# Designing a minibinder for a Jiangella DUF2493 protein

Our target is a DUF2493 domain-containing protein from Jiangella.

Target sequence: MRVAVCGHRQLDGPTADGVDKALREHLATIDRLVGISCLTDGAEQIFARAVLEAGGQLLVVVPAEGHRENLPPSTRQNYDALVRRAFDVVSLRFGEPTAEAYLAAARHMLERADQLVAVWDRRDPDTAGGPADVIREAIWRRVPVKVIWPSRPTLP

Starting binder: NHYENLSGGERRRLERRKEKLLKKIMKRFDKLLRNMKRVKNYLEHGDPSAAADDDEEDPFEGMTEAELEAASDRIADEFQVVFDERRKLLD

Folding the sequences together gives this model.
């Protein structure tokens, strides 16, 4: 089963941990998992690691030249490590990592996906090329959408 | 899959019905996004009337901060209903 991802990029530590747990629980239910990601910081890198640790295969889509350099510097080492573990890397022909390039990458992923996992709090209006745009695309293409957001942790 | 038991004409008719229903779901999704943006604008600015240039009726005008936060929660829950309805339709 091929699973594409979209989601929020900047996640605080507790939110990122909850997202990671929720993603692992969902992905553990998927047979012959292939995860498709652009490896943007936040949700997409967390997803990619969760795919690999579930024993799945990772397909990376690079939206444009300079994509890696457009990531926050602190996330680039993790990007490189994930790319090295990918079973395939597909590069789109955009010269710059614009919103148009990211949306084209999302369409490319959705053409190959049986499901979209959207790491999305359902409360933030998106900028162009964000999770809402990808979800709208998935709805139109009839790709099932699984929205993942951590429930509030119960305090001990 | 019900497609397997249908004639070519019956399959095309079913497909048009599904497309029509999906367009309705997309319109509802987009409306929820617009409503969420409006609610958040009220919460952030206190009164978005100066930024309002939309002819649409504003169901959030006059709401207190508490009412706006409750509306935000209801809108978020409605996204889940939209996804559940869509999944059911496509199964």
């Amino acid at each position: 089963m091929r699973v594409a991802v979209c989601g929020h990029r900047q996640l605080d530590g507790p939110t990122a941990d909850g997202v990671d747990k929720a993603l692992r629980e969902h992905l553990a239910t998927i047979d012959r998992l292939v995860g498709i990601s652009c490896l943007t910081d936040g949700a997409e890198q967390i997803f990619a690691r969760a795919v690999l640790e579930a024993g799945g295969q990772l397909l990376v889509v690079v939206p444009a030249e300079g994509h890696r350099e457009n990531l926050p510097p602190s996330t680039r080492q993790n990007y490189d490590a994930l790319v090295r573990r990918a079973f395939d890397v597909v590069s789109l022909r955009f010269g710059e990592p614009t919103a148009e390039a990211y949306l084209a990458a999302a369409r490319h992923m959705l053409e190959r996906a049986d499901q979209l996992v959207a790491v999305w709090d359902r409360r933030d209006p998106d900028t162009a090329g964000g999770p809402a745009d990808v979800i709208r695309e998935a709805i139109w293409r009839r790709v099932p959408v699984k929205v993942i957001w951590p429930s509030r942790p119960t305090l001990p | 899959n019900h497609y397997e038991n249908l004639s070519g004409g019956e399959r095309r008719r079913l497909e048009r019905r599904k497309e029509k229903l999906l367009k309705k779901i997309m319109k509802r999704f987009d409306k929820l996004l617009r409503n969420m943006k409006r609610v958040k604008n009220y919460l952030e600015h206190g009164d978005p009337s100066a930024a309002a240039d939309d002819d649409e009726e504003d169901p959030f005008e006059g709401m207190t901060e508490a009412e706006l936060e409750a509306a935000s929660d209801r809108i978020a829950d409605e996204f889940q209903v939209v996804f559940d309805e869509r999944r059911k339709l496509l199964d």

Every structure and every effect on binding here comes from a prediction model, and none is measured.

## The target's R123 loop and W120 patch

We begin with K40D/V82L. On the binder's helix 1, K40 hydrogen-bonds to the target's R123 backbone and forms a salt bridge with D124; V82, on helix 2, has no steady contact. With these edits, the binder is predicted to bind more strongly, and it becomes our incumbent, the design we build on. D40 now pairs with the target's R123, which loses its bridge to binder D73. An acid plausibly suits that arginine, but we cannot credit either edit alone.

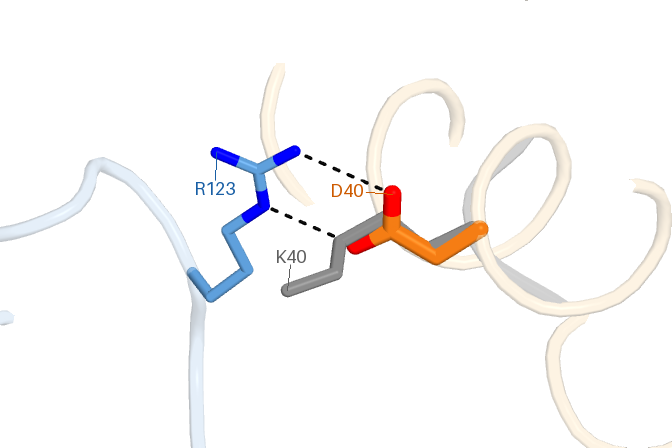
K40D beside target R123, with the old binder laid onto the new pose, the old side chain gray, the new one orange and the target blue. These views use one predicted model apiece and draw its polar contacts as dashes; the text follows the consensus of the predictions, so the two can differ.

Now take F29L. The binder's F29 rests against the target's W120, A132, I135, R136 and I139. This variant shows far poorer predicted binding. The model cannot place it reliably, so we can only infer that leucine is too small to cover this largely nonpolar patch as a ring does.

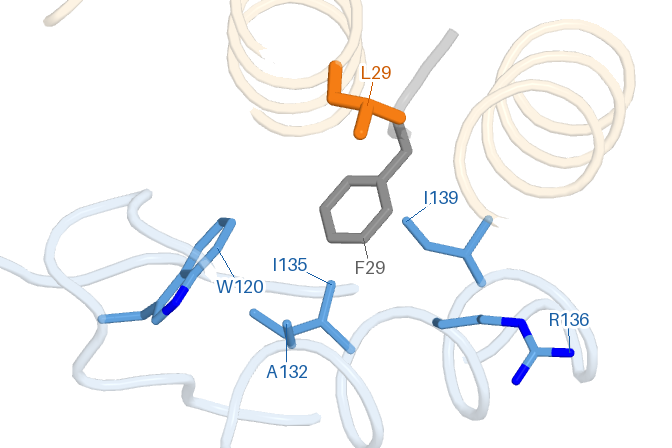
F29L with target W120, A132, I135, R136 and I139.

## The target's R142 and the binder's first helix and loop

In E15Q/L90F, both positions face the target's R142: E15 forms a salt bridge, and L90 just grazes it. In this variant, the modelled bond with the target is about as strong as in the incumbent, which we keep. Q15 scarcely reaches the arginine, while F90 leans on it, so a loss and a gain may cancel.

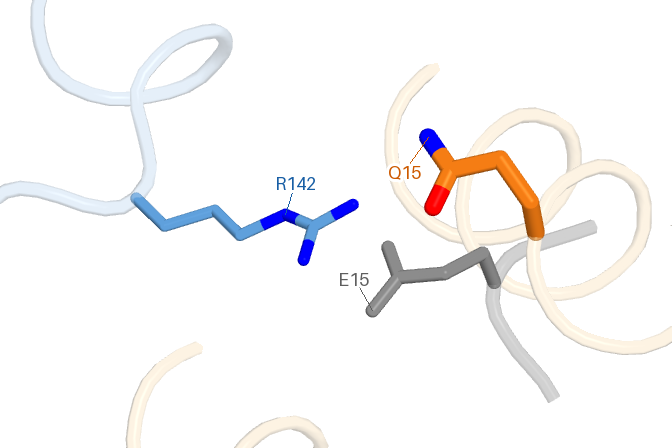
E15Q beside target R142.

Next comes M26E/L33Q. M26 lies against the target's R136, I139 and W140, and L33 against its W120 and D124. We modify the binder this way, and its predicted affinity falls steeply. No dependable pose emerges. Polar groups are probably costly to bury on this surface, though we cannot divide the blame.

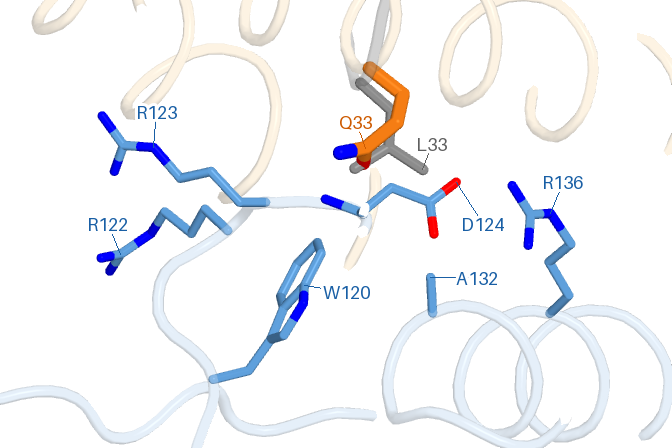
L33Q, laid onto the earlier design's pose, with target W120, R122, R123, D124, A132 and R136.

What about S49G, at a binder loop residue with no lasting target contact? If we make this edit, we expect the binder to bind about as strongly. Glycine makes no steady contact either, which is probably why, and the incumbent stays.

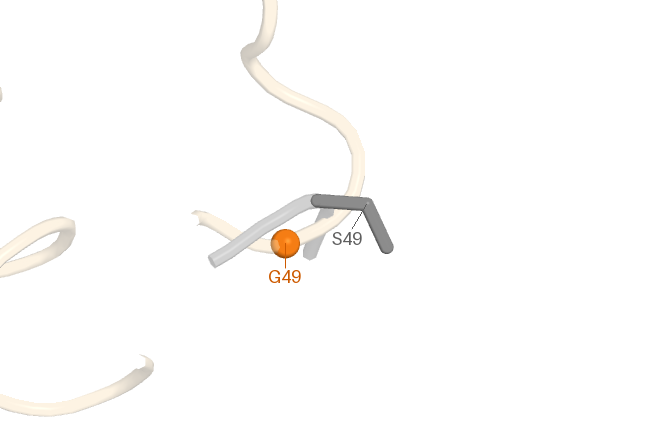
S49G, with no target residue near enough to draw.

## Along the binder's second helix

Consider R86Q. The binder's R86 hydrogen-bonds to the backbone of the target's V143. The R86Q variant shows better predicted binding and becomes the incumbent. Q86 bonds to the target's backbone at V143 and V145 and rests on P144, while binder L90 settles against target R142 and P144. An amide can both donate and accept hydrogen bonds, which likely suits the exposed backbone at the start of this strand.

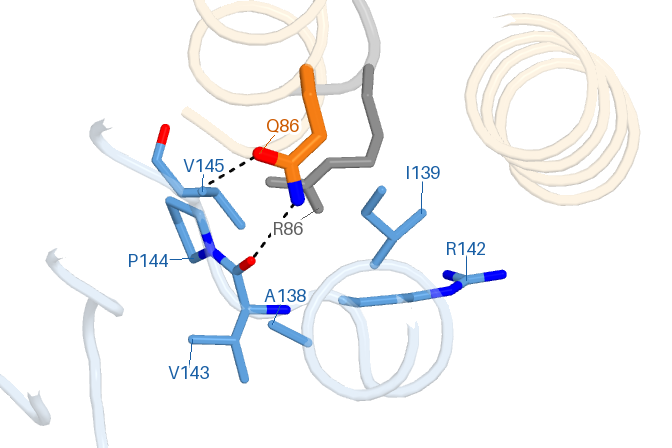
R86Q with target A138, I139, R142, V143, P144 and V145.

We turn to S72W/F79Y. S72 hydrogen-bonds to the target's R123, and F79 sits against its W120 and R122. In this variant, the computed bond is weaker than in the incumbent. W72 now lies against R123, and Y79 keeps its neighbours while adding a hydrogen bond to the R122 backbone. Losing the serine's bond or crowding the target loop may outweigh that addition, but neither edit is isolated.

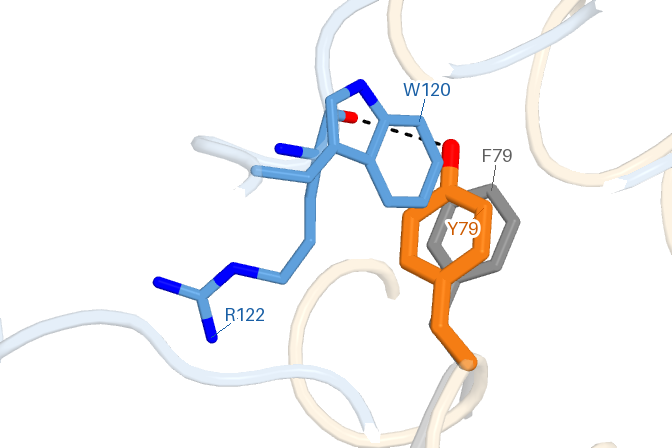
F79Y with target W120 and R122.

For E69I/L90V, E69 only brushes the target's R152, while L90 covers its R142, V143 and P144. The binder takes both edits, and its predicted affinity holds steady, so we keep the incumbent. I69 has no stable contact, and V90 still meets the target's R142 and P144, which is apparently enough.

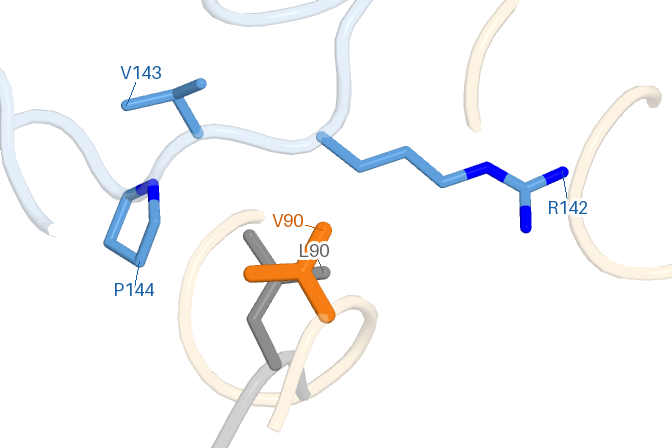
L90V with target R142, V143 and P144.

## The target's I135 helix and the binder's N-terminus

Now D30F, where the binder's aspartate forms a salt bridge with the target's R136. Edited this way, the binder is predicted to bind about as strongly, and the incumbent stands. F30 lies against the same arginine, so packing may compensate for the lost charge pair.

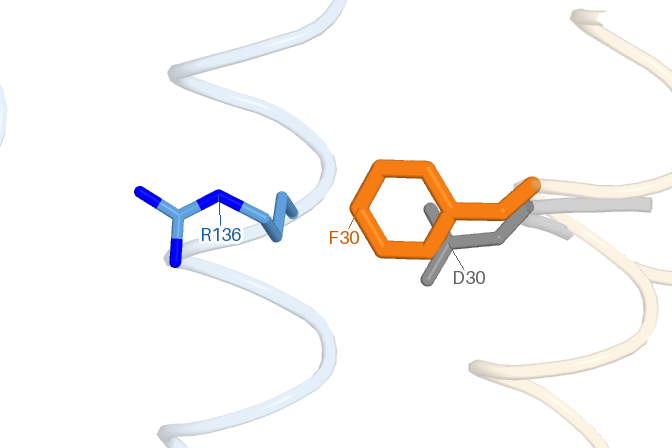
D30F beside target R136.

In K18H/F83A, K18 hardly reaches the target's R142, while F83 nestles against its I135, V145 and V147. The variant shows poorer computed binding. H18 remains marginal, and A83 only skims the two valines. Lost nonpolar packing at 83 is the likelier cause, although binder E15 also loses its salt bridge to target R142.

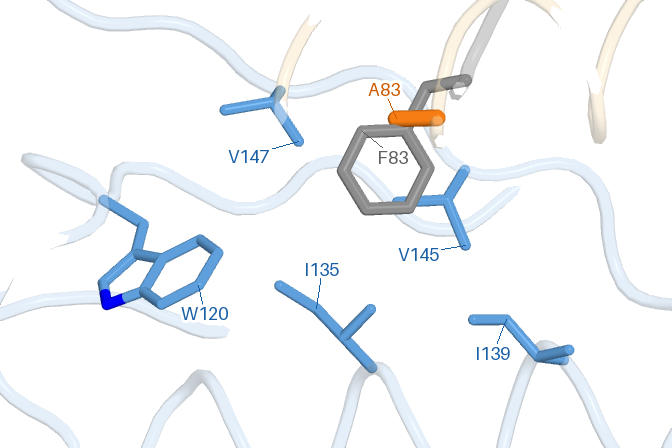
F83A with target W120, I135, I139, V145 and V147.

H2R takes us to the binder's N-terminal loop, where H2 has no consistent target contact. Here the modelled bond is about as strong as in the incumbent, which remains. R2 finds no steady partner either, suggesting that this position contributes little.

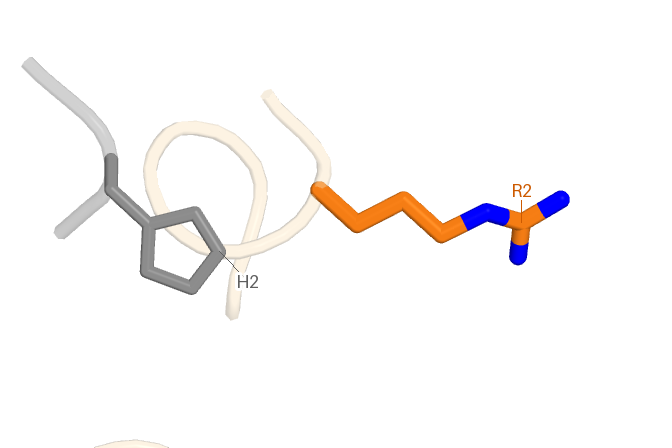
H2R, with the old binder laid onto the new pose and no target residue near enough to draw.

With F29Y, we return to the ring against the target's W120, A132, I135, R136 and I139. We add a hydroxyl, and predicted affinity holds steady, leaving the incumbent in place. Y29 keeps most of that packing and hydrogen-bonds to the target's A132 backbone. Set beside leucine, this suggests that a six-membered aromatic ring is what matters.

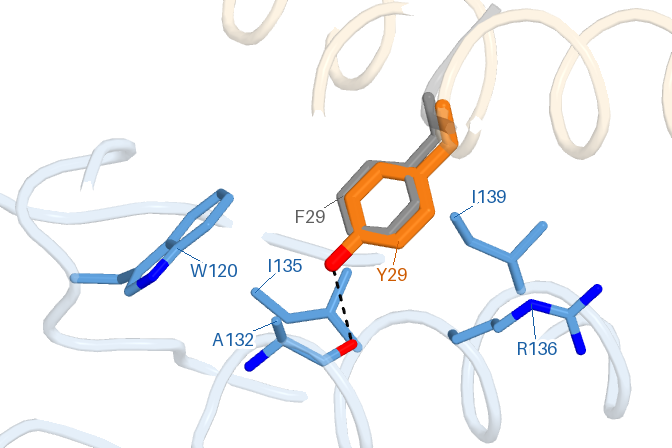
F29Y with target W120, A132, I135, R136 and I139.

## Around the target's R142 and V145

Take E19D, where the binder's E19 makes only glancing contact with the target's R142. If we shorten this side chain, the binder is expected to bind about as strongly, so the incumbent stays. D19 does form a salt bridge with that arginine, but such pairs often gain little where water competes, as it may here.

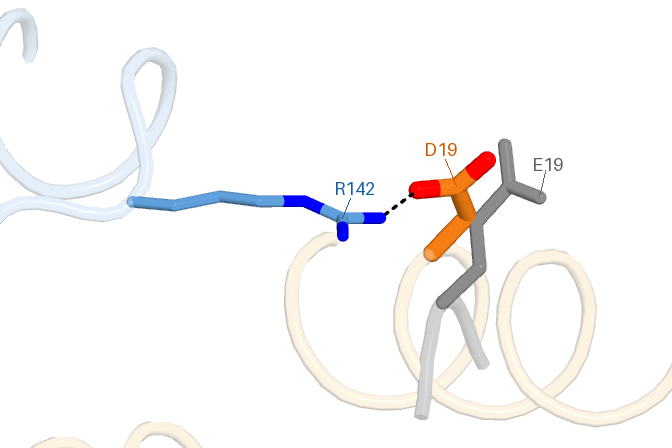
E19D beside target R142.

Now consider F83Y/L90I. F83 contacts the target's I135, V145 and V147, and L90 its R142, V143 and P144. This variant shows poorer predicted binding. I90 keeps the same partners, whereas Y83 loses the target's I135, as alanine did. That points toward position 83, where a hydroxyl may fit badly, without proving it.

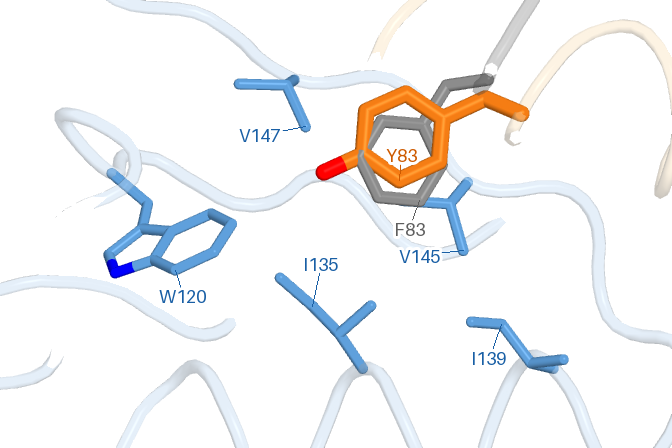
F83Y with target W120, I135, I139, V145 and V147.

F29W/Q86Y edits both helices. F29 covers the target's W120 patch, and Q86 bonds to its V143 and V145 backbone and touches P144. In this variant, the predicted bond is far weaker than in the incumbent. W29 keeps the same neighbours, while Y86 bonds to the target's backbone at A138 and V143, losing V145. Binder L33 also leaves target W120, and binder D40 leaves target R123. Either larger ring might be displacing the helices.

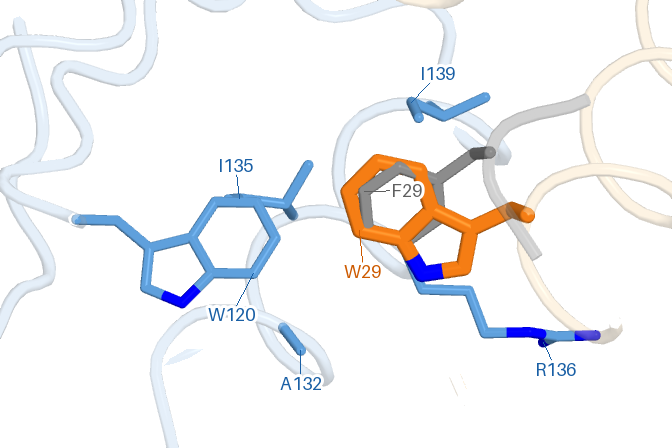
F29W with target W120, A132, I135, R136 and I139.

In L22Y/E69A, L22 rests on the target's R142, and E69 lightly touches its R152. We make both edits, and computed affinity holds steady, so neither is carried forward. Y22 still meets the target's R142, and A69 has no steady partner, so both positions seem permissive.

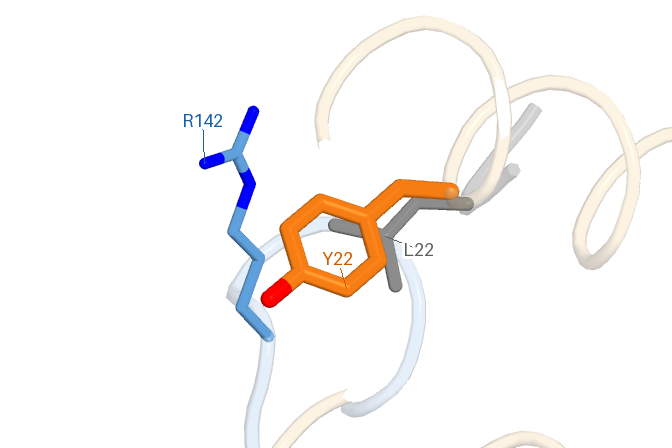
L22Y beside target R142.

Q86K replaces the amide that bonds to the target's V143 and V145 backbone beside P144. With this edit, the binder is predicted to bind less strongly. K86 holds no lasting target contact. Like arginine, its side chain can donate hydrogen bonds but cannot accept them, which may explain glutamine's advantage over both.

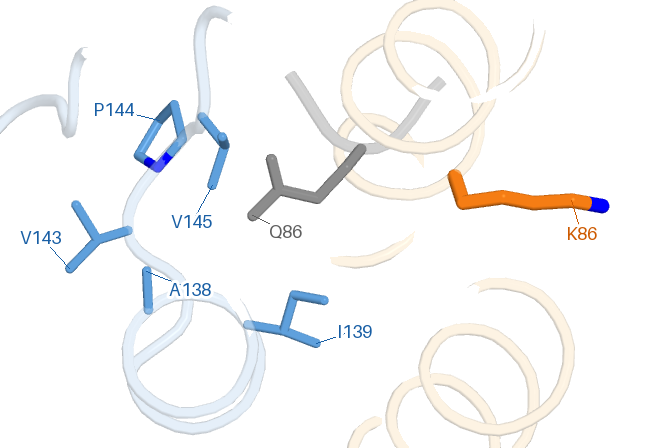
Q86K with target A138, I139, V143, P144 and V145.

## The whole interface

Our best design is therefore K40D/V82L/R86Q. It is predicted to bind far better than the start, with a confidently modelled interface.

Final binder: NHYENLSGGERRRLERRKEKLLKKIMKRFDKLLRNMKRVDNYLEHGDPSAAADDDEEDPFEGMTEAELEAASDRIADEFQVLFDEQRKLLD

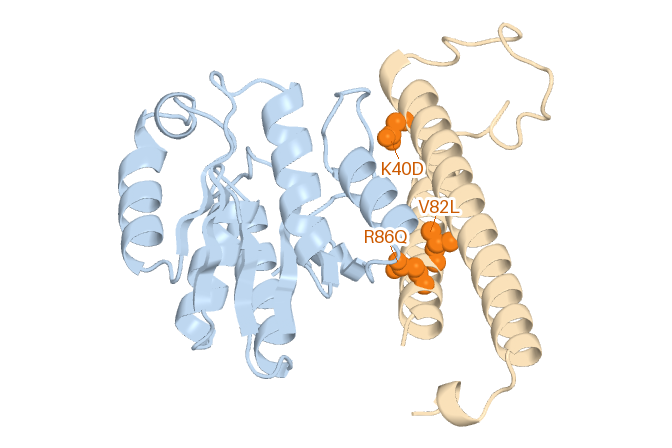
The final complex, with the target pale blue, the binder pale orange and side chains that differ from the start as orange spheres.

So what does this target want? The predictions favor a nonpolar core against its W120, I135, I139, V145 and V147. On the binder, that means phenylalanine or tyrosine at 29 and, judging from paired edits, phenylalanine at 83 and nonpolar side chains at 26 and 33.

Beside that core, they favor glutamine at binder position 86, bonding to the target's backbone at V143 and V145. At the target's R122 and R123, they favor keeping binder S72 and F79, along with D40, whose benefit we see only together with V82L. Binder positions 22, 30, 69 and 90 appear more forgiving, and an added salt bridge to the target's R142 brings no clear predicted gain.

Above all, the predictions advise against leucine at binder position 29, a basic side chain at 86, polar residues at 26 and 33 together, larger rings at 29 and 86 together, and probably alanine or tyrosine at 83.